Variants of a nanobody against an Asgard ferredoxin-type protein

The starting design is a nanobody that meets its target, a 4Fe-4S ferredoxin-type domain-containing protein from the Asgard group, with all three CDR loops and some framework. Every structure and every effect on binding here is computed, not measured.

Target sequence: MRVNSENYTVTKTAKAIIVDPKLCKGCHICISVCPHGVLKKSEVVDNRGFFLPKIVDIEACKLCKLCELECPDFAISVAEIED

Starting nanobody: EVQLVESGGGLVQPGGSLRLSCAASGRILLIIKEAWYRQAPGKGRELVAGIYDSGLIRYADSVKGRFTISRDNAKNTLYLQMNSLRPEDTAVYYCAAYVLPSTGPSSPNPDLEEYWGQGTLVTVSS

Numbering runs sequentially along each chain, and residues are the nanobody's unless assigned to the target. Lys33, Ala35, Leu47, Tyr52 and Arg58 surround Phe74 in a target loop, while Leu56 rests on the target's helical Glu68 and Leu69. CDR3 covers target strand residues, including Ile18 and Ile81, and forms a salt bridge with target Lys22.

What happens with Y52R+L100F, which changes CDR2 and CDR3 together?

Prediction: The mutant ranks far worse than the start. Tyr52 lay against target Glu68, Phe74 and Ser77, and Leu100 against target Ala79 and Ile81. The nanobody can no longer be placed reliably, and this pair alone cannot tell us which mutation is responsible.

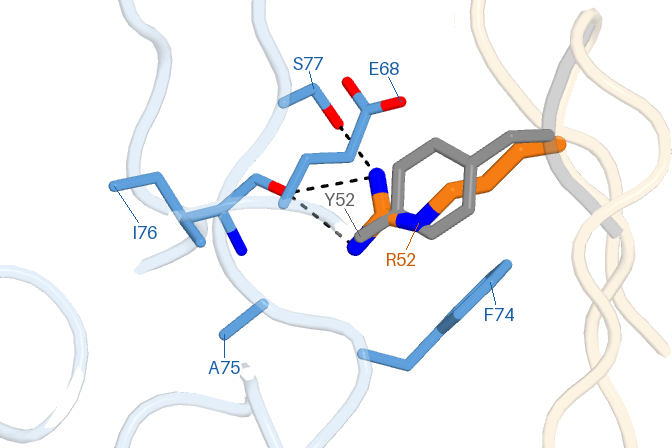
Y52R near target Glu68, Phe74 and Ser77, with the old side chain gray, the new one orange and target residues blue. In every panel, a dashed line is a polar contact in that particular model; only those that persist from model to model count as bonds in the text.

How does P108F, an aromatic ring replacing a CDR3 proline, fare?

Prediction: The calculation strongly disfavors it. Pro108 touched target Ile55 and Ile58 and shared a backbone hydrogen bond with target Ile17. The mutant has no dependable pose, perhaps because the loop needs proline's rigidity or compactness.

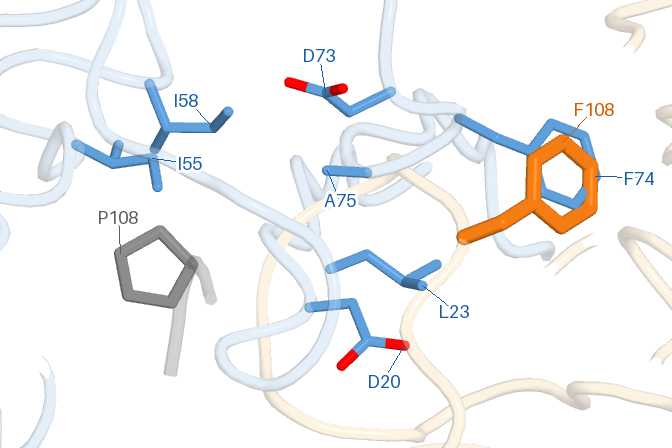
P108F laid onto the earlier design's pose, near target Ile55, Ile58 and Phe74.

What does L100F do on its own?

Prediction: It ranks about level with the start, which we keep. The ring retains target Ala79 and Ile81 and also reaches target Val3, Tyr8 and Ala16, while Tyr37 leaves target Leu23. The wider reach brings no net gain, but its tolerance points to Y52R as the earlier problem.

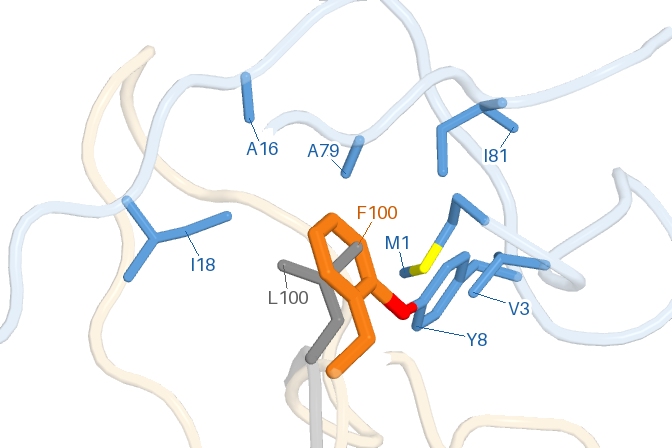
L100F among target Val3, Tyr8, Ala16, Ala79 and Ile81.

What follows from D111T, which removes a negative charge from CDR3?

Prediction: This mutant is expected to be a stronger binder and becomes the best design so far. Neither side chain touches the target consistently, and Arg58 and Pro108 lose their packing with target Phe74 and Ile58, respectively. The contacts do not explain the gain; altered loop shape or charge might.

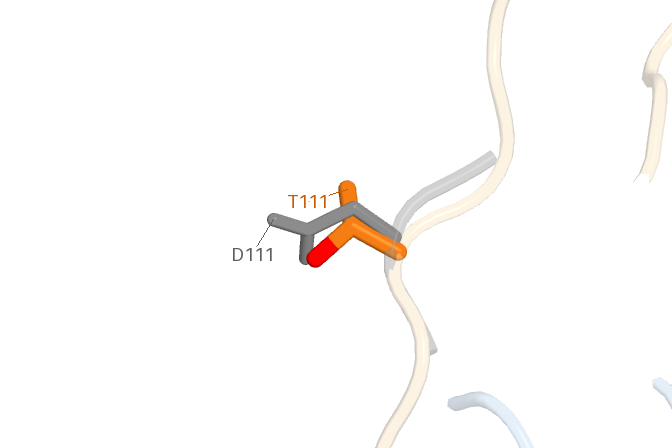
D111T, with no target residue close enough to draw.

With Thr111 carried forward, how does I31W in CDR1 compare?

Prediction: It ranks worse. The backbone of Ile31 hydrogen-bonded to target Arg2, whereas tryptophan finds no lasting contact. Its bulk may displace the loop, a cost apparently not repaid by Leu56 settling against target Glu68.

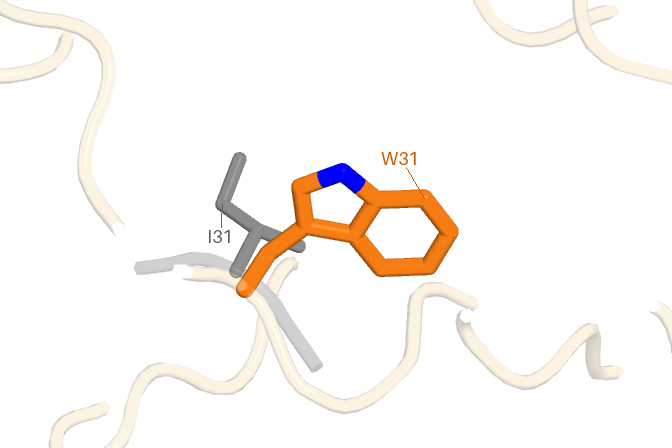
I31W, with the old binder laid onto the new pose and no target residue near enough to draw.

What about E34M, exchanging a CDR1 acid for a nonpolar side chain?

Prediction: The calculation favors it, so Met34 joins Thr111 in the best design so far. Both old and new residues only graze target Phe74, but the pose shifts, bringing Leu47 against target Leu23 and Arg58 back against target Phe74. The benefit is probably indirect.

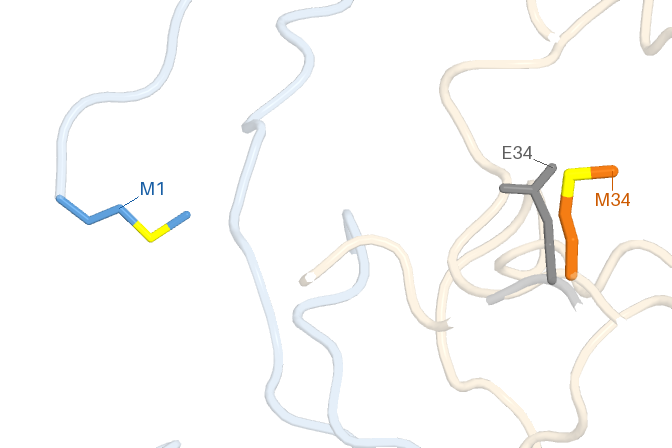
E34M near target Met1.

Where does A35L+Y52H land, enlarging a CDR1 side chain and shrinking a CDR2 ring?

Prediction: It ranks far worse than the best design so far. Ala35 and Tyr52 both touched target Phe74, and the mutant yields no trustworthy arrangement. Leucine may crowd that ring, or histidine may cover it poorly; we cannot separate the two.

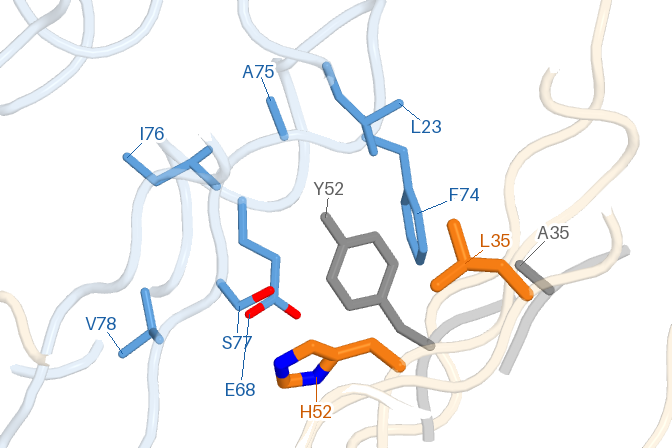
A35L+Y52H near target Leu23, Glu68, Phe74 and Ser77.

How does E114D, shortening a CDR3 acid by one carbon, turn out?

Prediction: A weaker binder is expected. Glu114 formed a salt bridge with target Lys22, despite the like charge of target Asp20 nearby. Aspartate hardly reaches that lysine, suggesting that length matters as well as charge. Leu47 also leaves target Leu23, and Arg58 leaves target Phe74.

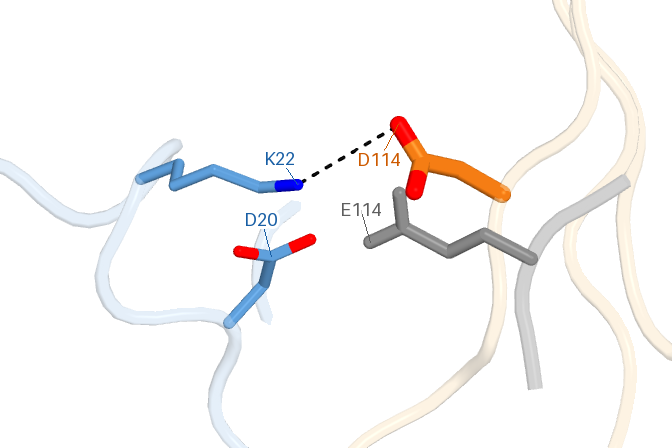
E114D beside target Asp20 and Lys22.

What comes of A35L+I51F, adding hydrophobic bulk to CDR1 and CDR2?

Prediction: The pair is heavily disfavored. Ala35 sat against target Phe74 and Ile51 just brushed it, but the mutant's placement is too uncertain to read. Both pairs containing Leu35 fare badly, which suggests limited room there without isolating the cause.

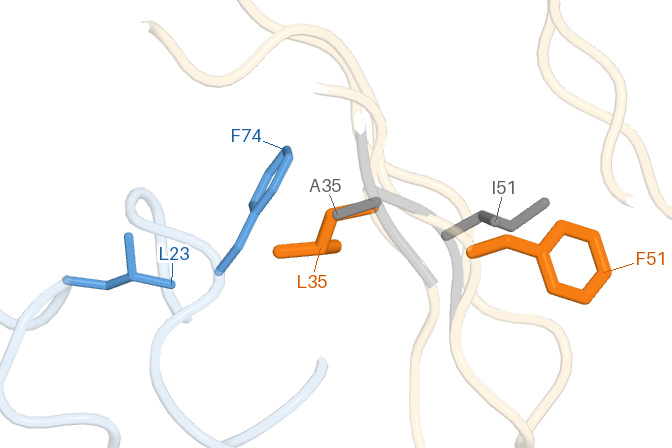
A35L+I51F near target Leu23 and Phe74.

And what does Y52R do alone?

Prediction: It is expected to be a much weaker binder. Tyr52 both packed against the target and hydrogen-bonded to the backbone of target Ile76; with arginine, no reliable pose emerges. A flexible, charged chain seems a poor substitute for the ring, even with target Glu68 nearby.

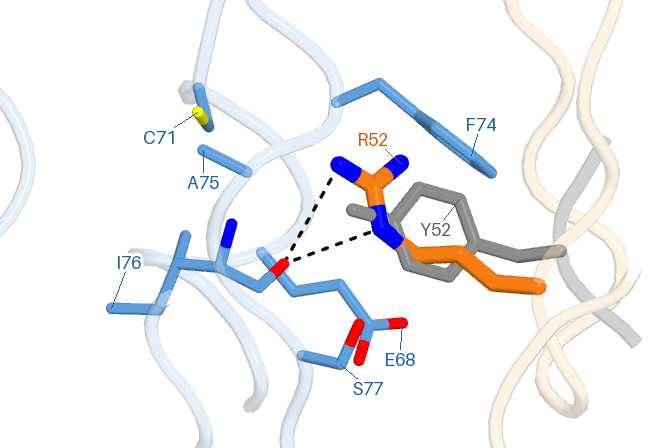
Y52R near target Glu68, Phe74, Ile76 and Ser77.

How does P110M, putting a flexible side chain into CDR3, rank?

Prediction: It ranks worse. Proline only skimmed target Ala16 and Ile18, and methionine sits more fully on the latter. However, Tyr37 and Leu47 lose target Leu23, and Arg58 loses target Phe74, so the local gain may disturb the wider fit.

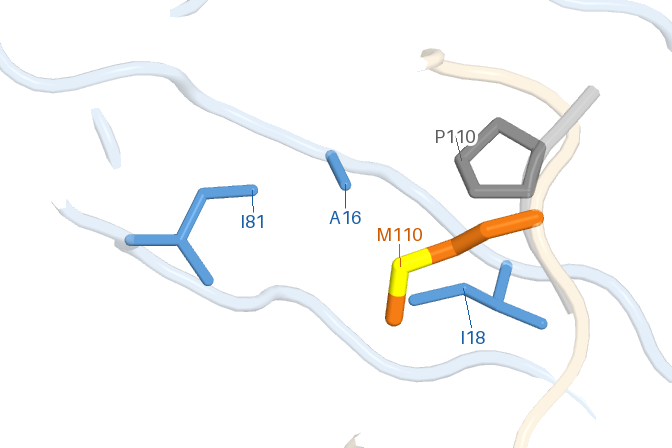
P110M near target Ala16, Ile18 and Ile81.

What should we expect from N109Y next door?

Prediction: The calculation disfavors it. Asn109 has no persistent partner in the best design so far, whereas tyrosine lies against target Lys54 and Ile55 and hydrogen-bonds to the latter's backbone. These added contacts leave the decline unexplained.

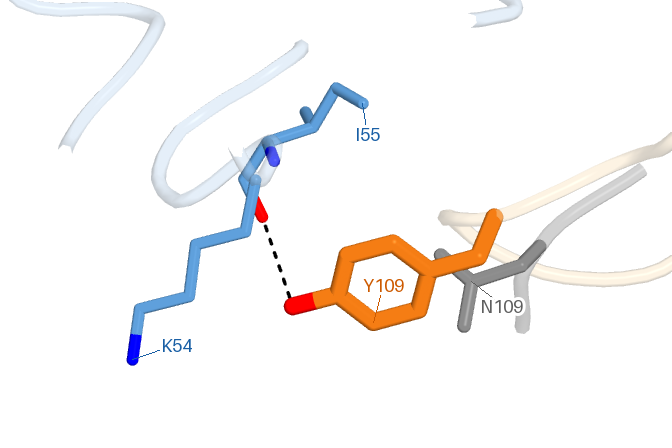
N109Y beside target Lys54 and Ile55.

What is the effect of Y52W, a larger aromatic ring in CDR2?

Prediction: This mutant ranks far worse. Tryptophan keeps tyrosine's contacts and adds a hydrogen bond to target Ser77. Other contacts appear too, but Tyr37 and Leu47 part from target Leu23, and Arg58 from target Phe74. Accommodating the larger ring may loosen this patch.

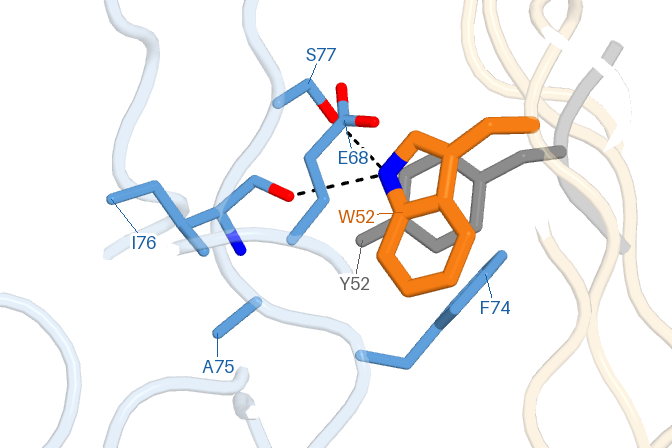
Y52W near target Glu68, Phe74, Ile76 and Ser77.

How does R58K+L100V fare, with smaller relatives in CDR2 and CDR3?

Prediction: It ranks better, and both mutations enter the best design so far. Lys58 gives up arginine's contact with target Pro72 but keeps target Phe74 and the hydrogen bonds to the target backbone at Leu69 and Cys71, adding one at Glu68. Its ammonium group plausibly suits the carbonyls at this helix end. Val100 settles on target Ile81, which leucine had come to touch only lightly. Either mutation, or both, could supply the gain.

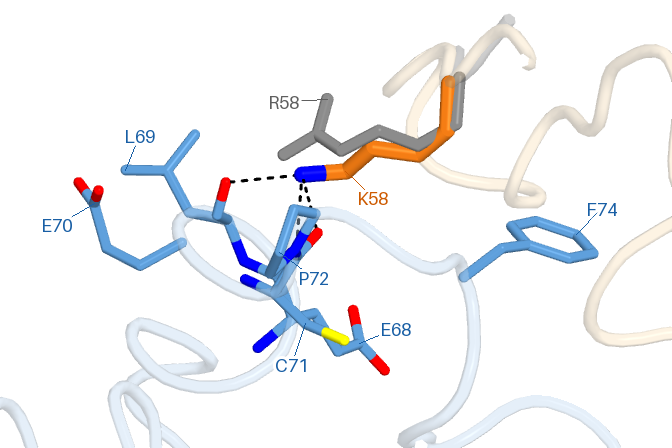
R58K near target Glu68, Leu69, Cys71 and Phe74.

What does P110L+L112R do in CDR3?

Prediction: A much weaker binder is expected. Pro110 and Leu112 both rested on target Ile18, and the mutant cannot be positioned with confidence. A charge may be unwelcome on this nonpolar surface, or losing proline may reshape the loop.

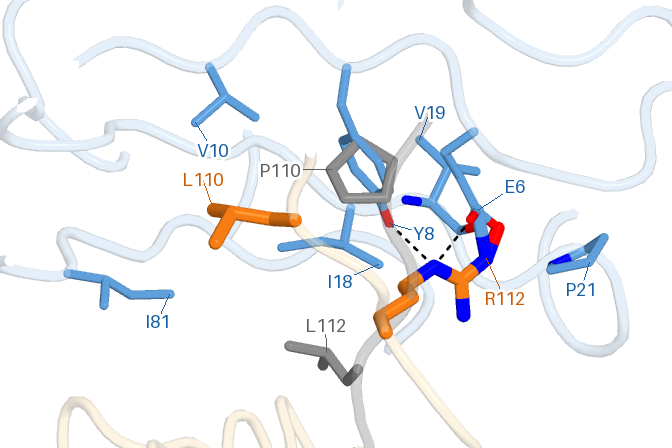
P110L+L112R near target Tyr8, Ile18 and Ile81.

What happens with Y98F, which removes a hydroxyl from CDR3?

Prediction: It is strongly disfavored by the calculation. Tyr98 lightly touched target Asp20 and Phe74; phenylalanine brushes only the former, and Leu47 loses target Leu23. Such small changes hardly explain so large a drop, though the hydroxyl might support the nanobody's own structure.

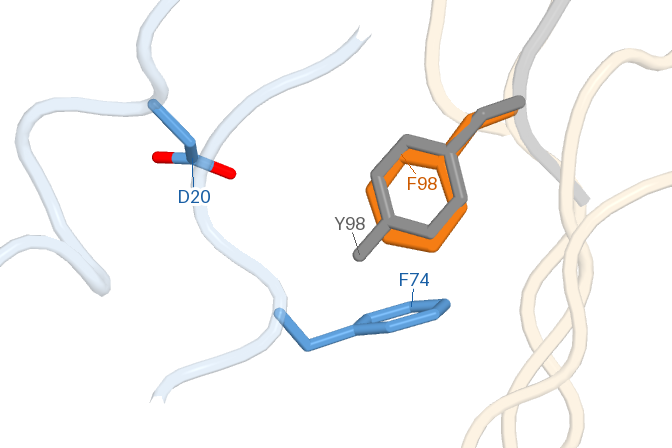
Y98F near target Asp20 and Phe74.

The best design overall carries E34M+R58K+L100V+D111T. It ranks far better than the start, and its interface is predicted with confidence.

Final sequence: EVQLVESGGGLVQPGGSLRLSCAASGRILLIIKMAWYRQAPGKGRELVAGIYDSGLIKYADSVKGRFTISRDNAKNTLYLQMNSLRPEDTAVYYCAAYVVPSTGPSSPNPTLEEYWGQGTLVTVSS

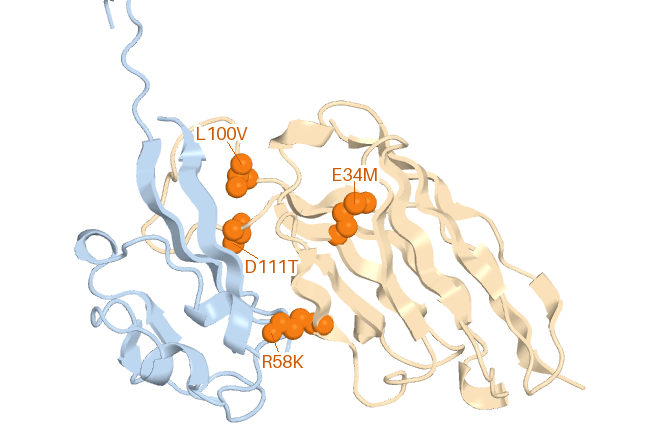
The whole final complex, with the target pale blue, the nanobody pale orange and side chains that differ from the start as orange spheres.

What, then, does this target want? The predictions favor enclosing target Phe74 with Lys33, a small Ala35, Leu47, Tyr52 and Lys58, the lysines and tyrosine also hydrogen-bonding to the target backbone. They favor nonpolar Pro110 and Leu112 on target Ile18, Val100 and Pro105 on target Ile81, and a Glu114 long enough to reach target Lys22. At the margins, uncharged Met34 and Thr111 outrank the acids they replace.

The predictions argue against replacing Tyr52, Tyr98, Pro108 or Pro110, and against large aromatics at positions 31 and 109. Bulk at 35 or 51 and charge at 112 are suspect, though seen only in pairs. Above all, they favor preserving the fit around target Phe74 and Leu23 over adding contacts with larger side chains.